Sequence changes in a minibinder against a Mesorhizobium DUF1330 protein

The target was a DUF1330 domain-containing protein from Mesorhizobium.

Target sequence: MRPKSRGRERARPKEYIVASINVTDPDGFEKYKNAAVEVRKKAGGTLLVNGGRTEAIEGTLHNRIVVIEFDSIEAARTAAAGYLALRHTRGTSAPDYDSVIVEGV

Starting minibinder sequence: SEEEEIIKKLLEKARILGGLGDKIEKAGSISEEDRKKVLDLVDEMAIILIKFPSLKVMEALVRISDEKDPKKLKKRIEKLIKIIKAMQ

This is the structural model for those sequences.
């Protein structure tokens, strides 16, 4: 009995934007956050971590951690371009903003 | 249509940015005041793009916001205008 179909190879790894953000003025940051929601939705990103509670282990990370999952590197790059284009809407509300696209397993 | 209105607004902002780019190139340097005006316009355009994102336009805006050379800045703004016009 032959398999019903030659299955597609394993699903390609997801892609993630991981951000570590020093938010010093939450009210001032709200403008950027609202715009960033639309960028994520349009790029098809899934919020996995959105500024939840953190427990420091070692090193230095900022007070807000964000993790967004994407189905492709192209989607992640589209979102990243949007976040960069909007970065000045942060004003002085988030003086340190570090982020990366990282391939998942 | 809503898309046509968005593109029209983008083009209006891009033309203002174009005038600023001409001033900056003529001056031969980018003052702190003019840098702020450039970045404010980039932010305004990025916000307009939220409803209808364009990777090309967003990338062009990022390059403009990072550009420190007056002549290259003017060329990047001219390219931005061409990209937006092509969306019409």
């Amino acid at each position: 009995m032959r398999p019903k179909s030659r299955g597609r190879e394993r699903a390609r790894p997801k892609e993630y934007i991981v951000a570590s953000i020093n938010v010093t003025d939450p009210d001032g940051f709200e403008k950027y956050k609202n715009a960033a929601v639309e960028v994520r939705k349009k790029a098809g990103g899934t919020l996995l971590v959105n500024g939840g509670r953190t427990e420091a282990i070692e090193g230095t990370l900022h007070n807000r951690i964000v993790v967004i999952e994407f189905d492709s590197i192209e989607a992640a790059r589209t979102a990243a371009a949007g976040y960069l284009a909007l970065r000045h809407t942060r004003g002085t509300s988030a003086p340190d903003y570090d982020s990366v696209i990282v391939e998942g397993v | 249509s809503e898309e046509e209105e968005i593109i029209k607004k983008l083009l209006e902002k891009a033309r203002i940015l174009g005038g600023l780019g001409d001033k900056i190139e003529k001056a031969g340097s980018i003052s702190e005041e003019d840098r702020k005006k450039v970045l404010d316009l980039v932010d305004e355009m990025a916000i307009i793009l939220i409803k209808f994102p364009s990777l090309k336009v967003m990338e062009a805006l990022v390059r403009i916001s990072d550009e420190k050379d007056p002549k290259k800045l003017k060329k990047r703004i001219e390219k931005l205008i061409k990209i937006i016009k092509a969306m019409q």

All structures and binding outcomes described here came from computation, and none was measured.

Trial 1. In the binder's third helix, methionine 58 was changed to tyrosine and serine 65 to alanine. Predicted binding was far stronger. The starting design had no reliable placement on the target, whereas Tyr58 now rested against target Thr78, Ala81 and Gly82, and Ala65 grazed target Arg87. Such small residues plausibly left room for a flat aromatic ring to lie along the target helix, although neither change was tested alone. This variant became the running best.

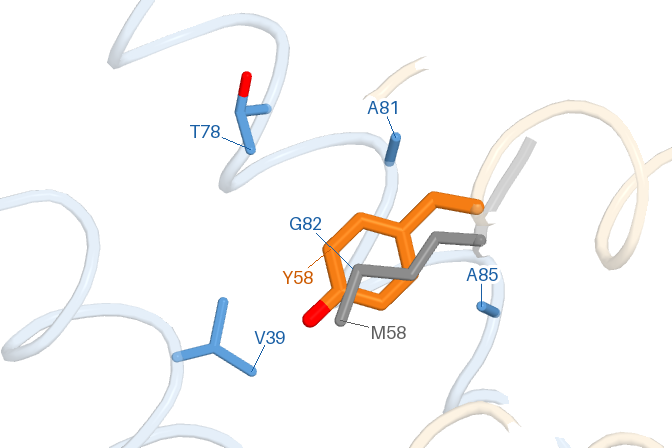
Methionine 58 to tyrosine, with the old side chain in gray, the new one in orange, and target residues including Thr78, Ala81 and Gly82 in blue. The close-ups each come from a single predicted structure, whose polar contacts are dashed; some don't hold up in repeat predictions, and the text doesn't count them.

Trial 2. Changing binder tyrosine 58 to threonine and aspartate 66 to asparagine was expected to reduce affinity greatly. The model could no longer position the binder with confidence. Threonine lacked the ring that had covered target Thr78, Ala81 and Gly82, and neutral asparagine could not reproduce the salt bridge from Asp66 to target Arg87. Either loss could have been responsible, and both changes were discarded.

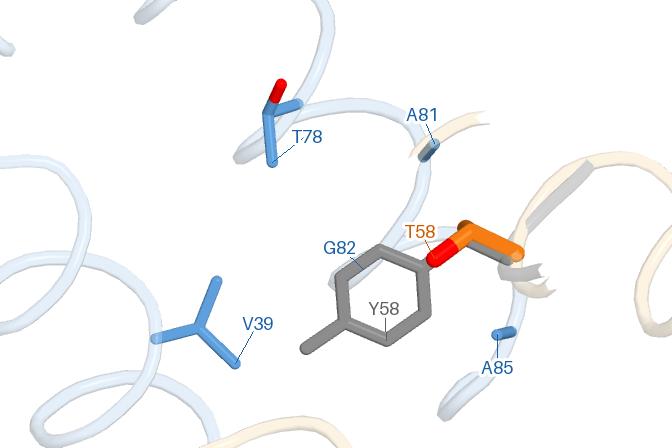
Tyrosine 58 to threonine, overlaid on the earlier design's pose near target Thr78, Ala81 and Gly82.

Trial 3. Binder aspartate 40 was changed to tyrosine, tyrosine 58 to isoleucine and valine 62 to tryptophan. The combination was computed to be highly unfavorable, and no dependable complex emerged. Asp40 had only brushed target His88, but Val62 had sat against target Leu84 and Ala85. Tryptophan may have been too bulky there, and isoleucine a poor substitute for the ring at 58. The running best stood.

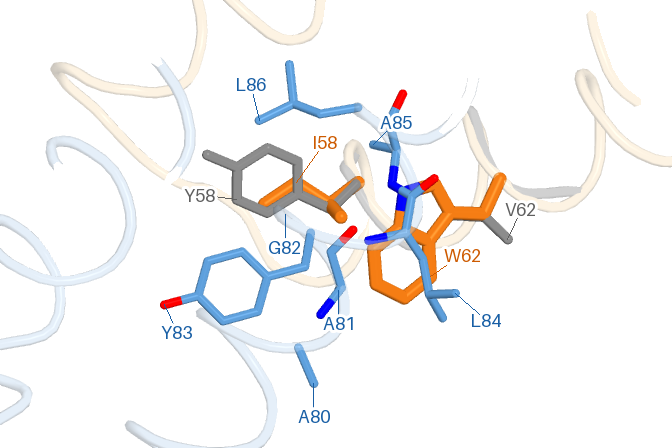
Valine 62 to tryptophan and tyrosine 58 to isoleucine, overlaid on the earlier design's pose beside target Ala81, Gly82, Leu84 and Ala85.

Trial 4. With binder alanine 46 changed to valine, leucine 61 to methionine and aspartate 66 to leucine, predicted binding was much weaker. The binder's placement became uncertain. Ala46, in the second helix, had nestled against target Ala85 and Leu86, perhaps leaving little space for more bulk, while Leu61 had only skimmed Ala85. Leucine at 66 also removed the charge that paired with target Arg87. None of the changes was kept.

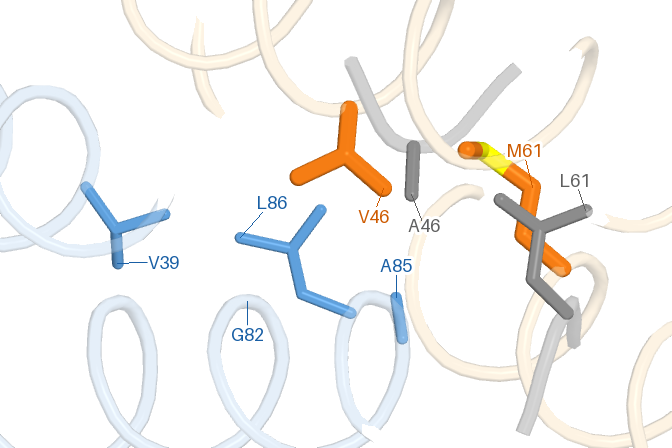
Alanine 46 to valine and leucine 61 to methionine, with target Val39, Gly82, Ala85 and Leu86.

Trial 5. Binder proline 53 to valine, together with tyrosine 58 to lysine, was expected to reduce affinity sharply. No trustworthy binding arrangement was found. Pro53, in the loop between the second and third helices, had leaned on target Lys42. At 58, a flexible, charged chain probably suited the small, uncharged target residues less well than a ring. The variant was set aside.

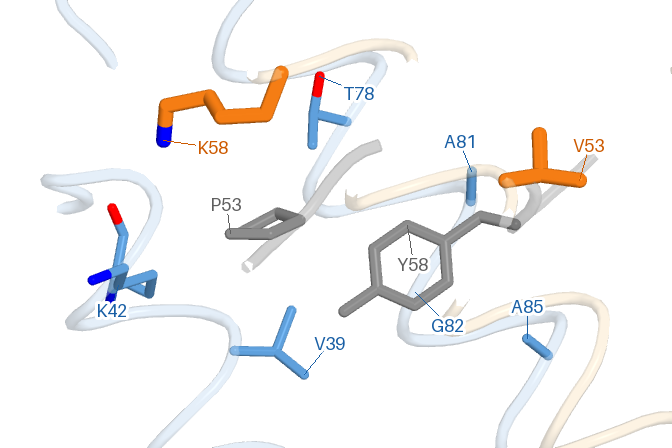
Tyrosine 58 to lysine and proline 53 to valine, overlaid on the earlier design's pose near target Lys42, Thr78, Ala81 and Gly82.

Trial 6. Binder phenylalanine 52 was changed to leucine and proline 53 to glycine, a pair computed to be highly favorable. Phe52 had made no persistent target contact, and Leu52 lightly touched target Lys42. Gly53 traded proline's packing on Lys42 for glancing contacts with Lys42 and target Thr78, while binder Leu55 newly settled against Thr78. A smaller, more flexible turn may have let the third helix seat better. This design became the running best.

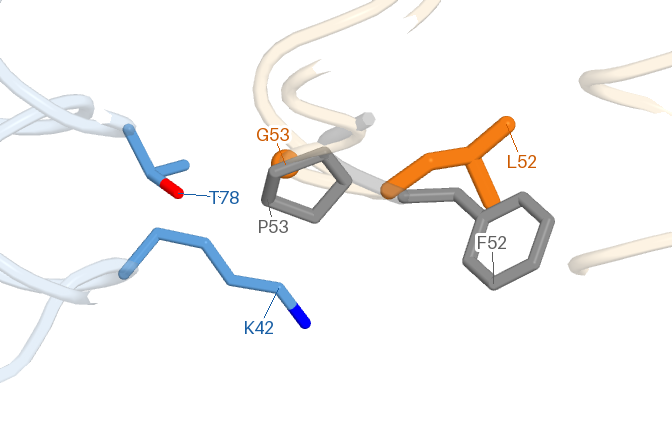
Proline 53 to glycine and phenylalanine 52 to leucine, with target Lys42 and Thr78.

Trial 7. Changing binder methionine 45 to isoleucine and lysine 56 to glutamate made predicted binding weaker. Neither position, in the second and third helices respectively, touched the target consistently before or after, so the contacts did not explain the result. Both changes were dropped.

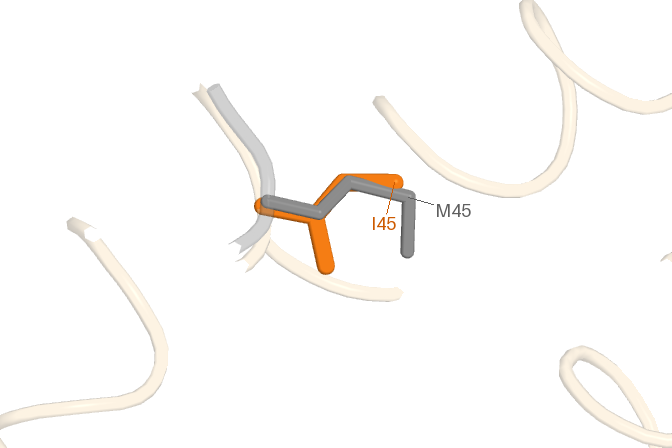
Methionine 45 to isoleucine, with no target residue close enough to be drawn.

Trial 8. Binder isoleucine 47 and isoleucine 84 were both changed to leucine, and predicted binding was essentially unchanged. Ile47 had grazed target Lys31 and Leu86, whereas Leu47 made fuller hydrophobic contact with Leu86 alone. Binder position 84, in the fourth helix, had no lasting target contact in either form. The running best was retained.

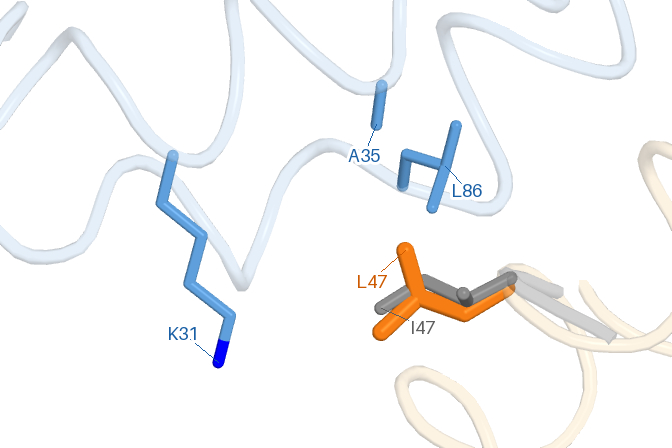
Isoleucine 47 to leucine, with target Lys31, Ala35 and Leu86.

Trial 9. Binder serine 29 to lysine and lysine 56 to glutamate were computed to be roughly neutral together. Neither loop position 29 nor position 56 engaged the target steadily. Because Glu56 was tolerated here, Ile45 was the likelier cause of the decline in trial 7, unless Lys29 masked a penalty. Neither change was adopted.

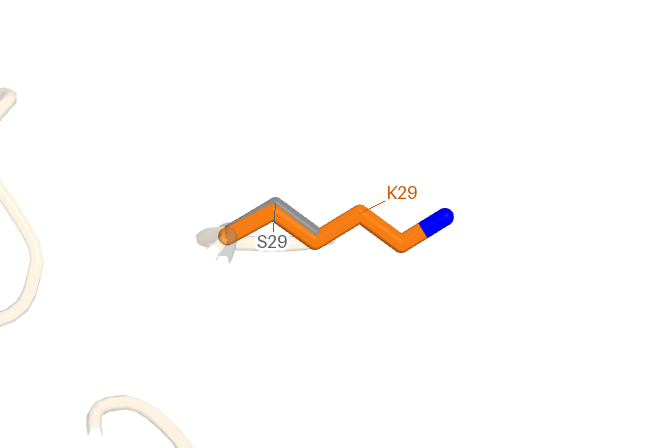
Serine 29 to lysine, with no target residue within drawing range.

Trial 10. When binder isoleucine 50 was changed to leucine and aspartate 66 to lysine, predicted binding was far weaker. The complex could not be modelled reliably. Ile50, in the second helix, had lain against target Ala35, Glu38 and Val39. Leucine altered only its shape, whereas Lys66 reversed the charge facing target Arg87, making repulsion the more plausible explanation. The running best remained in place.

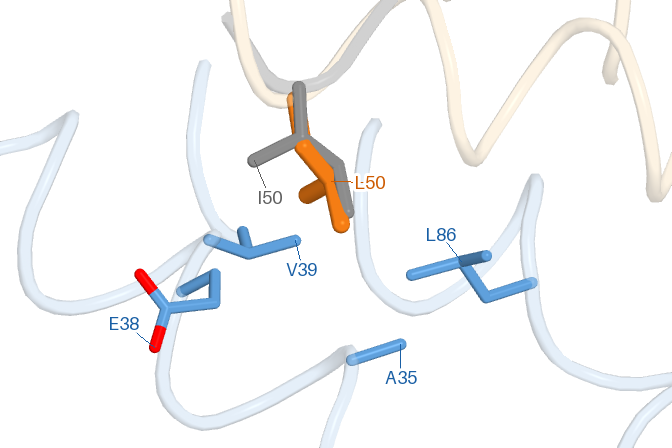
Isoleucine 50 to leucine, overlaid on the earlier design's pose with target Ala35, Glu38, Val39 and Leu86.

Trial 11. Changing both binder isoleucine 47 and isoleucine 50 to methionine was expected to reduce affinity. Met47 packed against target Ala35 and Leu86, more than Ile47 had done, while Met50 kept target Ala35 and Glu38 but lost Val39. The longer, more flexible chains may have fitted this patch less well despite the added contact. They were not carried forward.

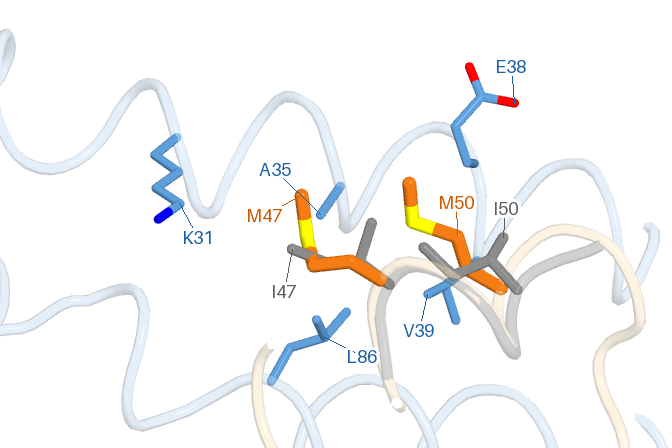
Isoleucine 50 and isoleucine 47 to methionine, with target Ala35, Glu38, Val39 and Leu86.

Trial 12. Binder lysine 51 was changed to glutamine, glycine 53 to aspartate and tyrosine 58 to histidine. The set was computed to be strongly unfavorable and gave no credible placement. Lys51 had formed a backbone hydrogen bond to target Lys42, which glutamine could in principle have preserved. The smaller, more polar ring at 58 or the loss of glycine from the turn therefore seemed likelier causes. The variant was discarded.

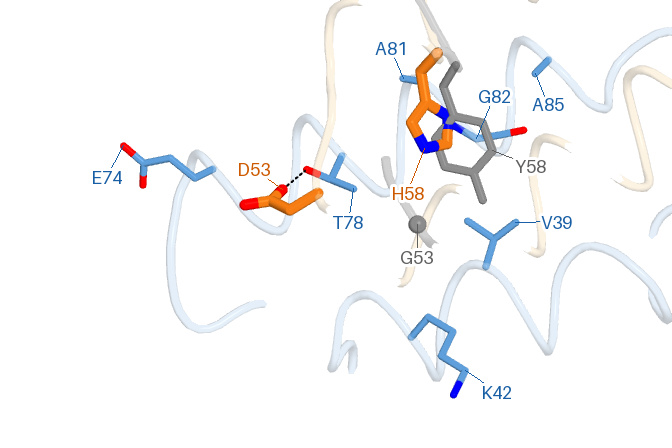
Tyrosine 58 to histidine and glycine 53 to aspartate, with target residues including Lys42, Thr78, Ala81 and Gly82.

Trial 13. Binder isoleucine 47 to leucine, leucine 49 to alanine and arginine 63 to alanine were together expected to enhance affinity. Leu47 again packed against target Leu86, while positions 49 and 63 made no sustained target contact before or after. Since Leu47 had brought no gain in trial 8, the helix-favoring alanines may have helped indirectly, but the contacts did not show how. All three changes entered the running best.

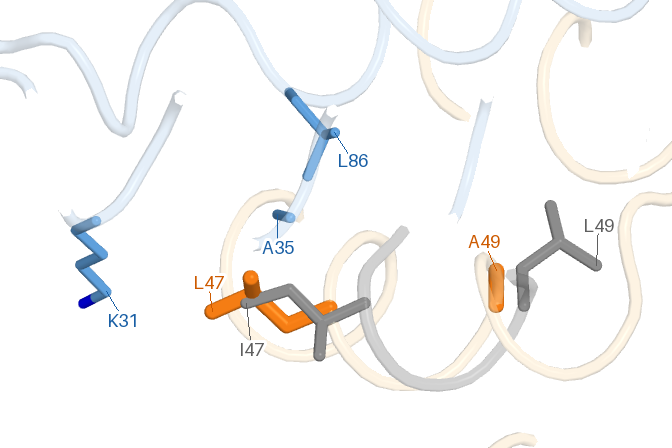
Isoleucine 47 to leucine and leucine 49 to alanine, with target Lys31, Ala35 and Leu86.

Trial 14. After binder aspartate 43 was changed to asparagine and leucine 52 to isoleucine, predicted binding was much weaker. Asp43, in the second helix, had rested on target His88 and Thr89, and Leu52 had brushed target Lys42. Neither replacement maintained a target contact. As both were close in size to the originals, the charge at 43 or the branching at 52 may have mattered. Neither change was kept.

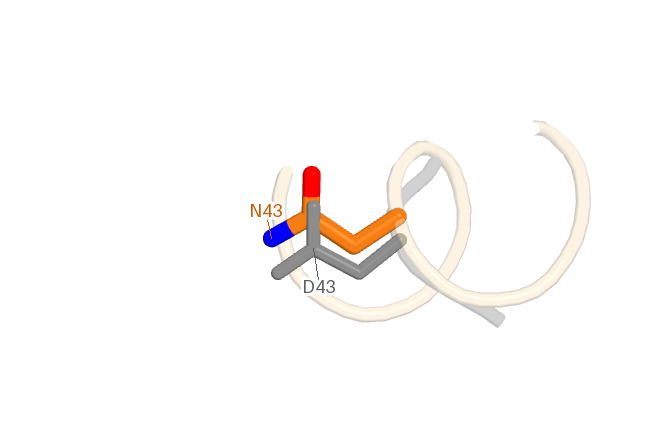
Aspartate 43 to asparagine, with the earlier binder overlaid on the new pose and no target residue near enough to be drawn.

Trial 15. Binder isoleucine 50 to alanine and leucine 55 to arginine left predicted binding about the same. Ile50 had packed against target Ala35, Glu38, Val39 and Leu86, whereas Ala50 only skimmed the first three and target Lys42. Arg55 kept the contact with target Thr78 and added one with target Arg77, despite their like charges. Either both changes were tolerated or packing gained at 55 offset packing lost at 50. The running best was unchanged.

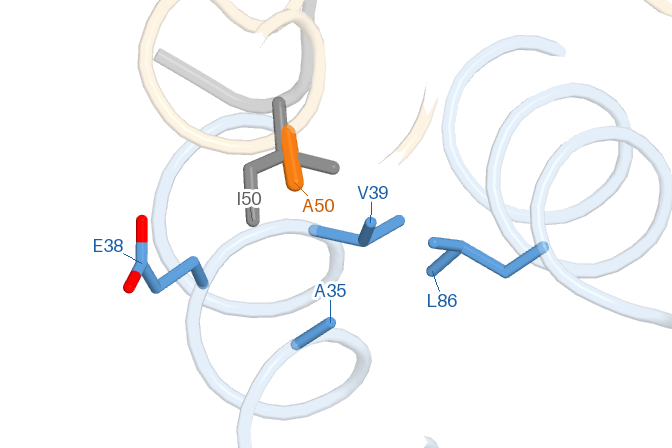
Isoleucine 50 to alanine, with target Ala35, Glu38, Val39 and Leu86.

Trial 16. Changing binder glycine 53 to tyrosine and valine 62 to phenylalanine was computed to be highly unfavorable. Tyr53 lay against target Lys42, Ala43 and Thr78 and hydrogen-bonded to the backbone of target Ala75. Phe62 added target Ala81 to valine's contacts with Leu84 and Ala85. However, the backbone hydrogen bond from binder Lys51 to target Lys42 disappeared, suggesting that the added bulk shifted the binder. Both changes were dropped.

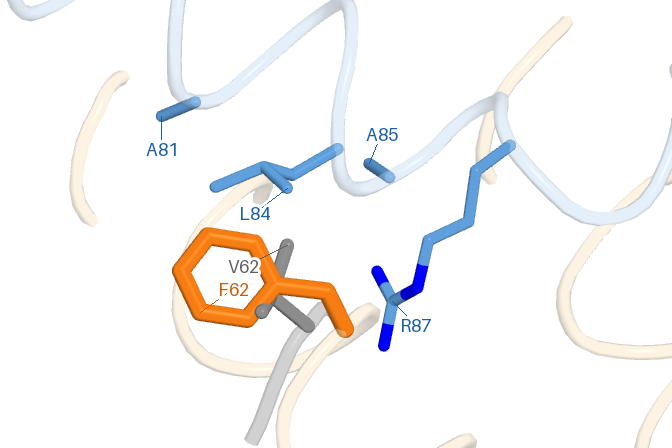
Valine 62 to phenylalanine, with target Ala81, Leu84, Ala85 and Arg87.

Trial 17. Binder leucine 47 to phenylalanine and tyrosine 58 to threonine were expected to reduce affinity greatly. Phe47 contacted target Thr89 instead of Leu86. Thr58 reached only target Ala81, giving up Thr78 and Gly82, which supported the inference that this surface needed a broad side chain. The running best was retained.

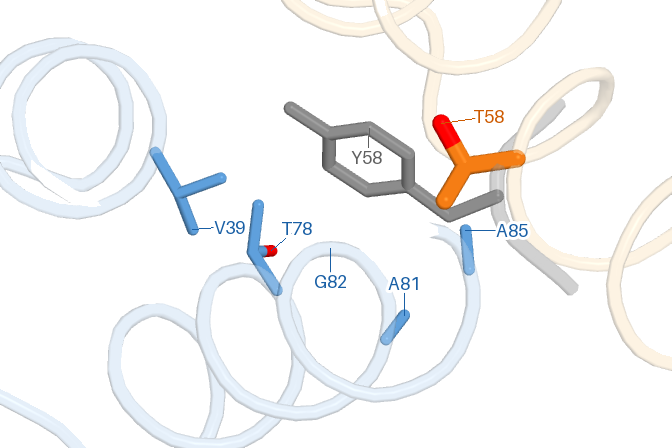
Tyrosine 58 to threonine, with target residues including Thr78, Ala81 and Gly82.

Trial 18. Binder alanine 46 was changed to methionine, valine 62 to tyrosine and aspartate 66 to glutamate, and predicted binding was far weaker. Met46 kept target Ala85 but lost Leu86. Tyr62 retained valine's contacts and hydrogen-bonded to the backbone of Ala85, but Glu66 failed to hold the salt bridge to target Arg87 despite its negative charge. Binder Leu39, Asp43 and Leu47 also lost their packing on target His88, Thr89 and Leu86, respectively. The larger side chains may have pushed the second helix away, and none was adopted.

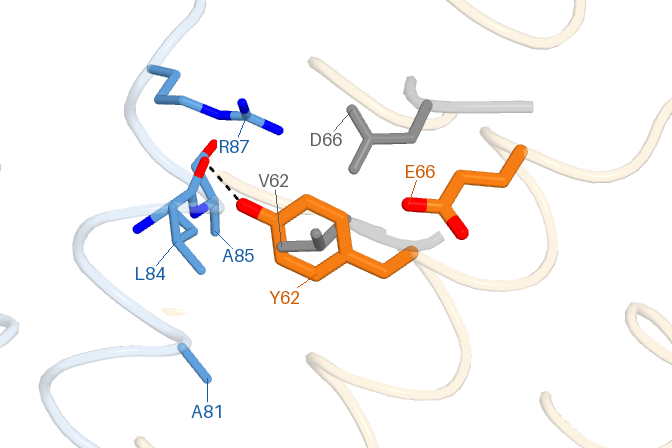
Valine 62 to tyrosine and aspartate 66 to glutamate, with target Ala81, Leu84, Ala85 and Arg87.

The best design overall was that of trial 13, with a confidently modelled interface and far stronger predicted binding than the start. It carried Tyr58 and Ala65 from trial 1, Leu52 and Gly53 from trial 6, and Leu47, Ala49 and Ala63 from trial 13.

Final minibinder sequence: SEEEEIIKKLLEKARILGGLGDKIEKAGSISEEDRKKVLDLVDEMALIAIKLGSLKVYEALVAIADEKDPKKLKKRIEKLIKIIKAMQ

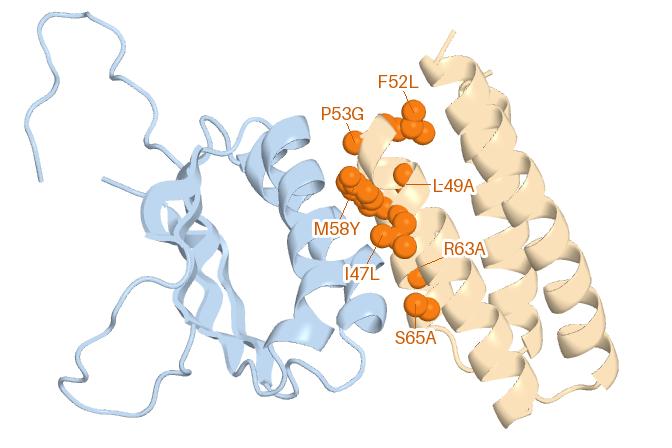
The whole final complex, with the target in pale blue, the binder in pale orange, and side chains that differ from the start as orange spheres.

Because every trial combined changes, the preferences at individual positions remained inferences. On the binder's third helix, the predictions favored tyrosine at 58 over target Thr78, Ala81 and Gly82, a compact valine at 62 against Leu84 and Ala85, and aspartate at 66 paired with Arg87. Leu55 added packing on target Thr78. On the second helix, they favored a small alanine at 46 against target Ala85 and Leu86, an aliphatic leucine or isoleucine at 47 beside Leu86, and aspartate at 43 against His88 and Thr89. Binder Leu39 also rested on His88, and Ile50 covered target Ala35, Glu38, Val39 and Leu86, although alanine was tolerated at 50 alongside Arg55. At the turn, they favored Leu52 and Gly53, with the Lys51 backbone hydrogen bond to target Lys42 intact.

The predictions disfavored designs that replaced binder Tyr58 or Asp66, even conservatively, or that enlarged Ala46, Gly53 or Val62. Overall, they favored a close fit to the target's small helical residues, with one aromatic ring and one salt bridge, over extra contacts gained through bulk.